Scientist: The binder covers a surface made mostly of loops on an IS200/IS605 family transposase from the Terrabacteria group.

The target sequence is MRRNFTQLYVHLVWATWDRLPLITPEIQEPIYNVIAYECEQMGCRLVAIGGIEDHVHVLAGFPPNLAISDLVKQIKGSSSHCTNHQIKPDAFFKWQGSYGAFTVNLQELEGVAAYIKNQAKHHRQNTQRPNWELASPSVASPNK

The starting minibinder, 82 residues long, is SEEEEDEEDKAEVAELKGDVKQAERILERLARRLERMRREGADGAAIEKTEADYEMILRIYEHVVRKIAMLEARLRARRARQ

Modelled complex:
Amino acid sequence: MRRNFTQLYVHLVWATWDRLPLITPEIQEPIYNVIAYECEQMGCRLVAIGGIEDHVHVLAGFPPNLAISDLVKQIKGSSSHCTNHQIKPDAFFKWQGSYGAFTVNLQELEGVAAYIKNQAKHHRQNTQRPNWELASPSVASPNK
Amino acid sequence: SEEEEDEEDKAEVAELKGDVKQAERILERLARRLERMRREGADGAAIEKTEADYEMILRIYEHVVRKIAMLEARLRARRARQ
């Protein structure tokens, strides 16, 4: 791994359970901090994190030996547990079971990062990229 | 397969039933907190905030309960076809 050259970037997206608006202002910064911490602990390089009250986007560089599903399982489990037991135990918090994952080439990296960091603006202005908002298979069907 | 769909639905129901219990515990904590706040003459804005939190959890609780009912109805419908 350290003796190889890799440029493996993945854009991840997933929602709160049933897309309920569970990522309140009180929860957002602490839950993003947990997600960022877990990315680093699993050997990823966090490039960007962002979202609104019902979903989150993560752009990360991956080591070649880490399965995407393993990262997602770890960060969902840890961030949900931390929210329910430490950050705000009086708030109900739950993630959906699925996620979207998209490869990102190096030339796109800066643009995808900017998109992720400006999530509230994109959703207010209806400028979101529909293909990058796909968090489950049922949403993908209409564009066939 | 229908067997895989049944097992997925059963697992989701079990998970959601745990979520119901979590929501019930939160509602109980908030209710006890509201009782203390009113008894001790807490600030009106703080009471209103806690009431809003309670109402939010109550709506989530009701939503989860409806989802369980829907999944259980789906399971019954599949078993009736067998």

How do they meet?

Colleague: Two binder helices lie against the target's aromatic W17 and F92, with salt bridges to its D90 and K94. All structures and binding effects here are computed, without experimental testing. Each round is compared with the reference, the best design so far, and only improvements carry forward.

Scientist: Is the I57F variant a stronger binder than the starting design?

Colleague: No, it is predicted to be weaker. Both side chains at this helix 2 position touch target A91 and F92, but binder Q22 and I26 now lose contact with F92. The larger ring may disturb its neighbours' fit.

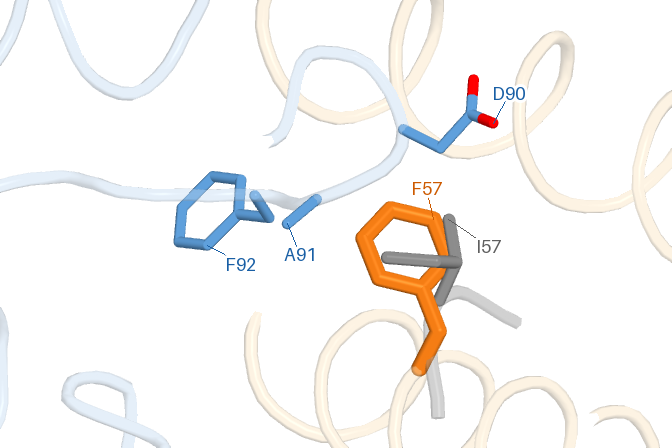
I57F beside target D90, A91 and F92, with the old side chain gray, the new one orange and target residues blue. These views use one predicted model apiece and draw its polar contacts as dashes; some don't hold up in repeat predictions, and the text doesn't count them.

Scientist: Do D19A, I26V and R29E, all in helix 1, strengthen or weaken binding?

Colleague: They are predicted to weaken it. A19 loses the salt bridge to target K94, and the shorter V26 no longer reaches F92. E29 gives up both the bridge to target D90 and a hydrogen bond to the P89 backbone. Any of these losses could contribute.

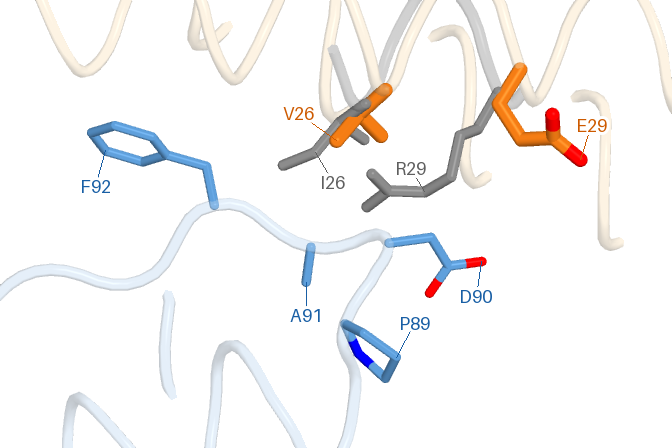
I26V and R29E near target P89, D90, A91 and F92.

Scientist: Does a variant with E12R, E15T and R29Y bind more poorly, or not?

Colleague: Yes, far more poorly in the prediction. In the reference, these helix 1 positions graze target W17, pair with K94, and hold P89 and D90, respectively. The variant cannot be placed reliably, so its contacts are unknown.

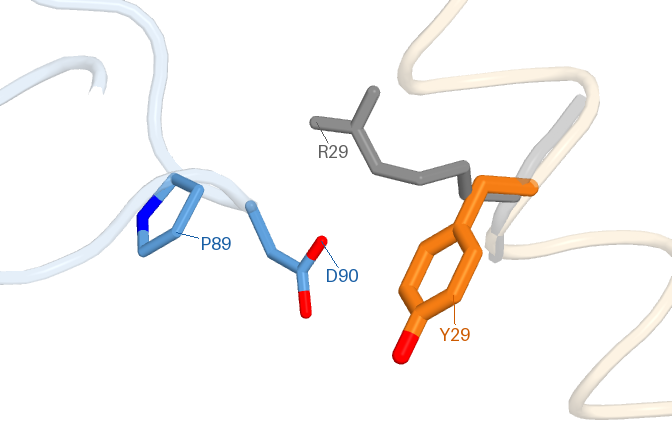
R29Y laid onto the earlier design's pose, beside target P89 and D90.

Scientist: What verdict would you give A11E?

Colleague: Neutral; predicted binding is flat. Neither alanine nor glutamate at this helix 1 position keeps hold of the target.

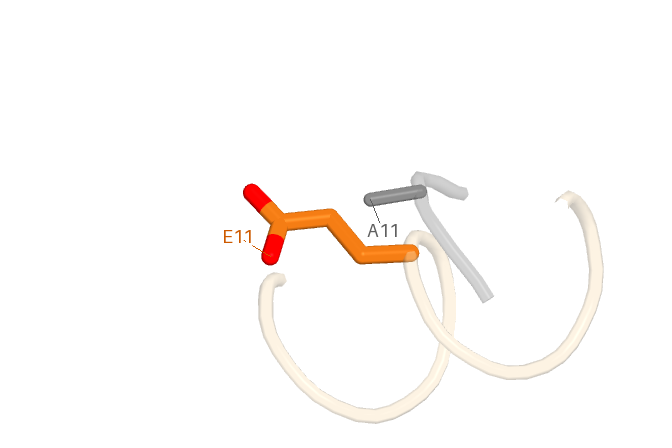
A11E, with no target residue close enough to draw.

Scientist: Does L16I tend to improve or spoil binding?

Colleague: It improves predicted binding and enters the reference. Both isomers rest against target W17 from helix 1. Elsewhere, binder K67 gains a salt bridge to target D18, while binder Q22 leaves F92. Branching nearer the backbone may suit W17 better. The bridge alone is a doubtful explanation, since it also appears in the first two rounds.

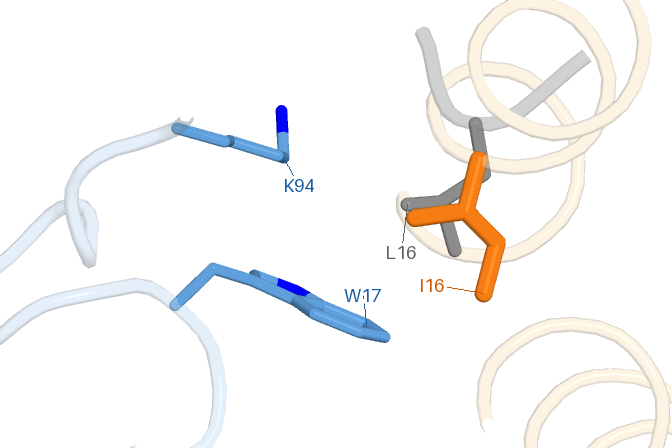
L16I beside target W17 and K94.

Scientist: Do D9N, A23L and V65L make a stronger binder than this reference?

Colleague: Yes, stronger by prediction, and all three carry forward. In helix 1, A23 only brushes target F92, whereas leucine settles against the ring, and binder Q22 regains its contact there. Positions 9 and 65 make no lasting target contact before or after. Better burial of F92 is a plausible cause, though no swap is tested alone.

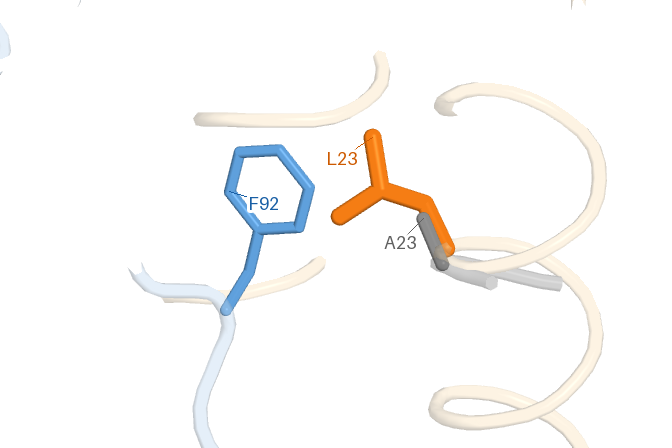
A23L beside target F92.

Scientist: Does I60A strengthen or weaken binding?

Colleague: It is predicted to weaken it. From helix 2, isoleucine reaches target L22 and F92, while alanine merely skims F92, probably leaving a hydrophobic gap. Binder R29 also loses its hydrogen bond to target P89, and binder L30 its contact with D90.

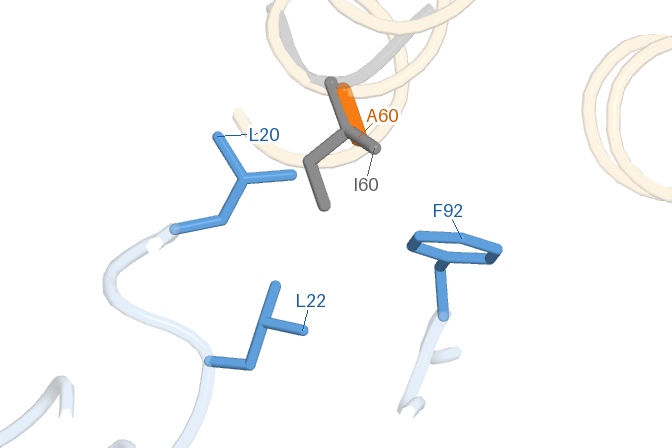
I60A among target L20, L22 and F92.

Scientist: Is binding poorer with D19V, H63Q and K67V, or not?

Colleague: Yes, it is predicted to be far poorer. The swaps remove the charges that pair with target K94 and D18, and replace a helix 2 histidine that touches target W17 and L20 and hydrogen-bonds to D18. No dependable bound arrangement emerges, and the effects cannot be separated.

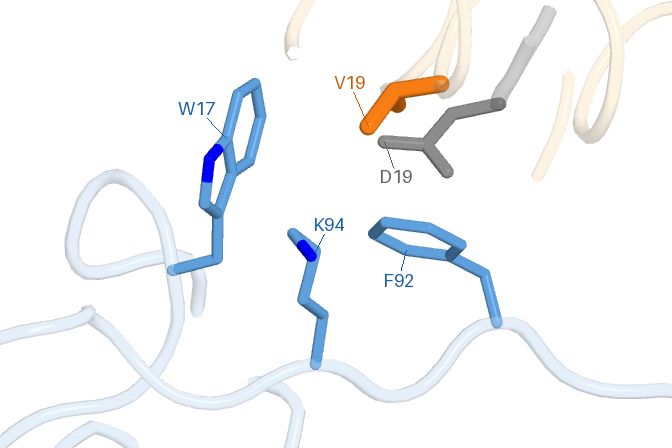
D19V with target W17, F92 and K94.

Scientist: What is your verdict on E15Q?

Colleague: Neutral; computed binding hardly moves, so E15 stays. Glutamine gives up the salt bridge from helix 1 to target K94 and only grazes that lysine. The bridge seems dispensable, perhaps because binder D19 also pairs with K94.

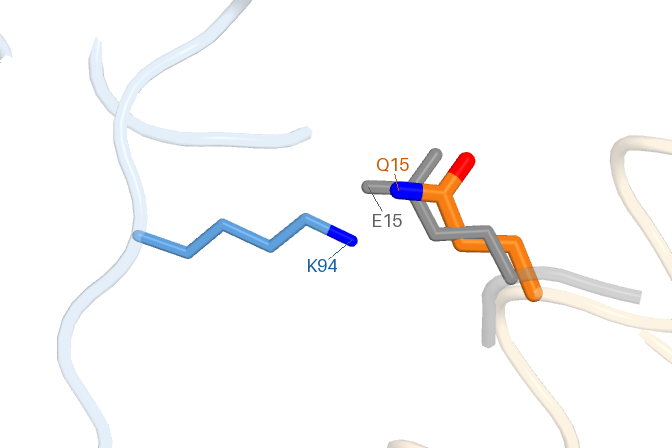
E15Q beside target K94.

Scientist: Do D19I, Q22F and V64I together improve or spoil binding?

Colleague: They spoil predicted binding badly. I19 keeps target F92 and gains W17, but loses K94. Positions 22 and 64 still touch F92 and W17, respectively, while binder H63 slips off W17. The lost charge pair or crowding around the rings could be responsible.

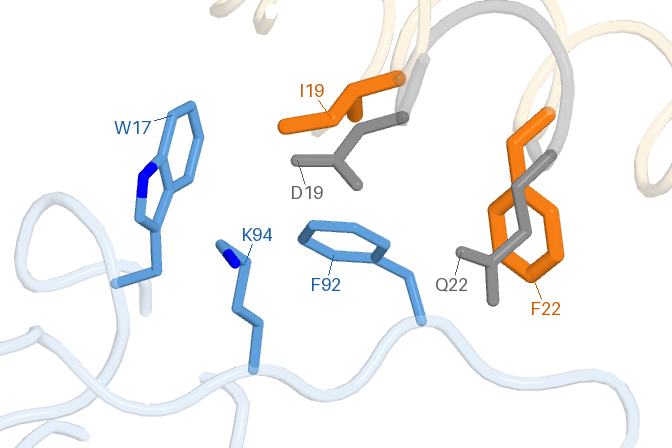
D19I and Q22F near target W17, F92 and K94.

Scientist: Is the variant with R29K, K49A and I60L stronger than the reference?

Colleague: No, it is modelled as far weaker. K29 keeps the bridge to target D90 but loses arginine's hydrogen bond to the P89 backbone. L60 retains target F92 but loses L22, and binder I57 comes away from F92. A49 removes a positive charge near target K88, but any relief from repulsion appears outweighed.

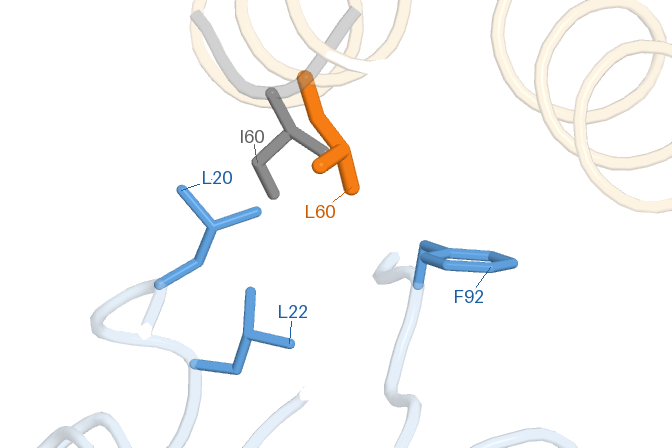
I60L among target L20, L22 and F92.

Scientist: Does V64I alone strengthen or weaken binding?

Colleague: Neither; predicted binding stays about the same, so valine remains. From helix 2, isoleucine keeps target W17 and adds F92, while binder R29 loses its backbone hydrogen bond. This suggests that the earlier drop with D19I and Q22F involves at least one of those swaps.

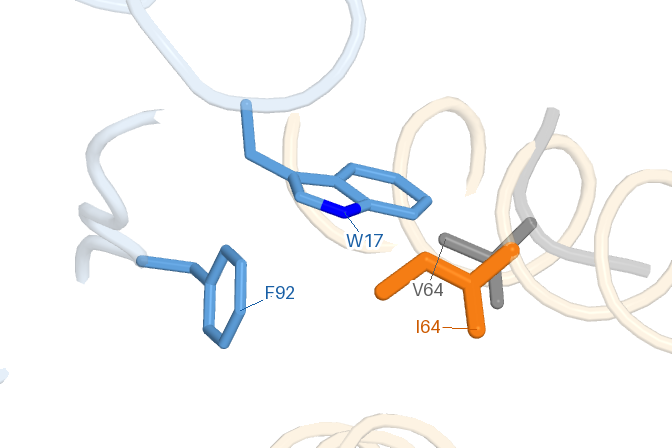
V64I beside target W17 and F92.

Scientist: Does I57Q bind more poorly than the reference, or not?

Colleague: No, it is predicted to bind more strongly, and becomes the reference. Glutamine still touches target A91 but trades packing against F92 for a hydrogen bond to its backbone. Binder I26 also gains A91. Loops often leave backbone groups available, which may explain why an amide suits this spot better than isoleucine or phenylalanine.

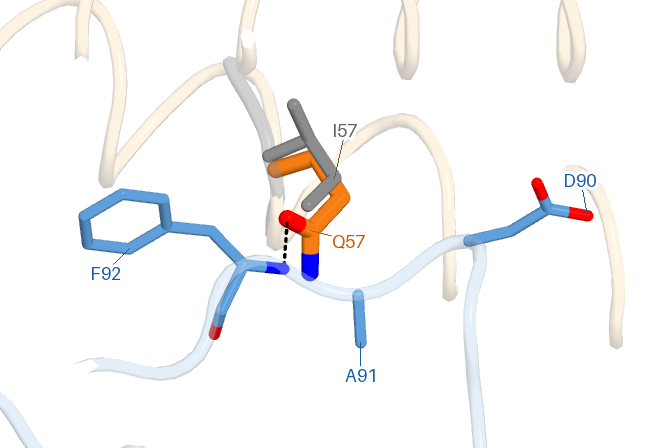
I57Q beside target D90, A91 and F92.

Scientist: What verdict does D19L get?

Colleague: Neutral; predicted binding is level, and D19 stays. Leucine loses the salt bridge but still touches target F92 and K94 and adds W17, while binder I26 loses A91. The new hydrophobic contact may offset the lost charge pair. So losing that pair alone is unlikely to explain the earlier rounds that change D19.

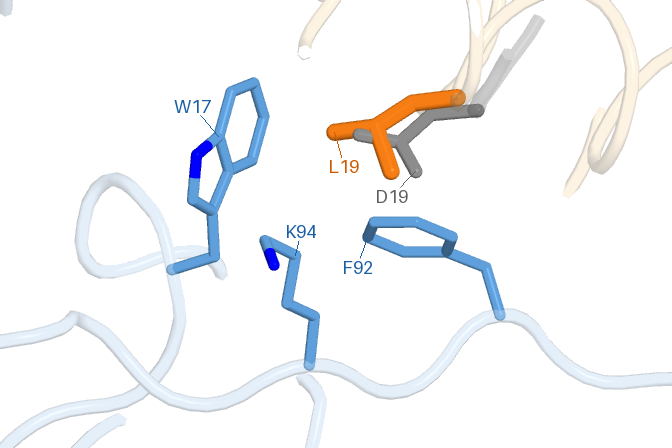
D19L near target W17, F92 and K94.

Scientist: Do L23Y, M56E and Q57F tend to improve or spoil binding?

Colleague: They are expected to spoil it severely. Y23 still meets target F92, but E56, in helix 2, loses methionine's contact with target T24. F57 lies against target D90, A91 and F92 without the backbone hydrogen bond. Binder D19 and Q22 both lose F92, so the two added rings may crowd that site, though each swap's share is unknown.

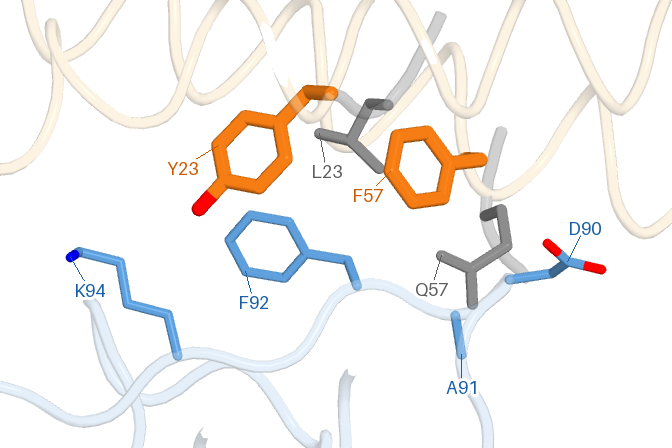
Q57F and L23Y near target D90, A91, F92 and K94.

Scientist: Is the L75I variant a stronger binder than the reference?

Colleague: No, it is predicted to be equivalent, and is not kept. Neither side chain at this helix 2 position steadily touches the target.

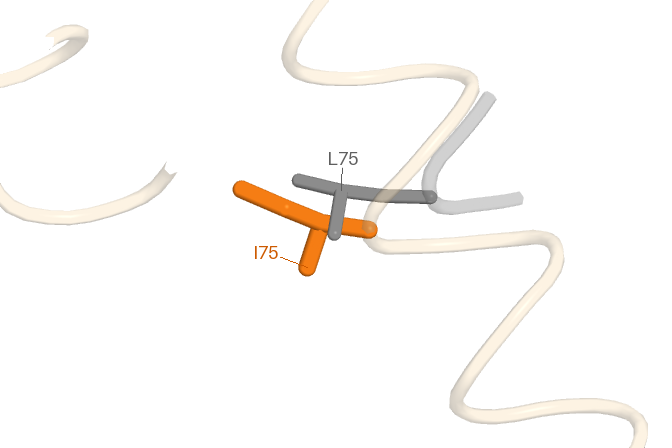
L75I, with no target residue near enough to show.

Scientist: Which design is best overall?

Colleague: The one carrying D9N, L16I, A23L, I57Q and V65L. Its predicted binding is far better than the starting design's, and its interface is modelled with confidence.

Its sequence is SEEEEDEENKAEVAEIKGDVKQLERILERLARRLERMRREGADGAAIEKTEADYEMQLRIYEHVLRKIAMLEARLRARRARQ

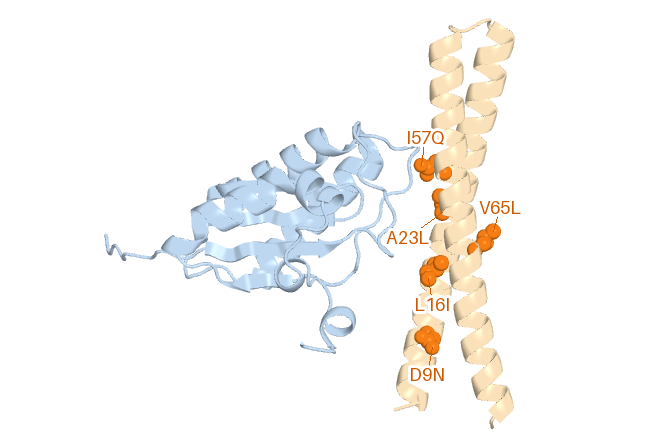
The whole final complex, with the target pale blue, the binder pale orange and side chains that differ from the start as orange spheres.

Scientist: What does this target want from a binder?

Colleague: The predictions favor closely fitted aliphatic side chains around its two rings: binder L23, I26 and I60 against target F92, and binder I16 and V64 against target W17. Shape appears to matter, since I60 also reaches target L22, which neither alanine nor leucine does.

They also favor polar partners for the target's loops. Binder Q57 hydrogen-bonds to the F92 backbone, and binder R29 to the P89 backbone while joining R33 in pairing with target D90. Binder H63 and K67 hold target D18. Of these, only Q57 is supported by a single swap. Near target K94 there is more freedom, as either E15Q or D19L is tolerated.

They disfavor phenylalanine at 57 and alanine at 60, along with combinations that replace R29, change H63 and K67 together, or add aromatic bulk around target F92.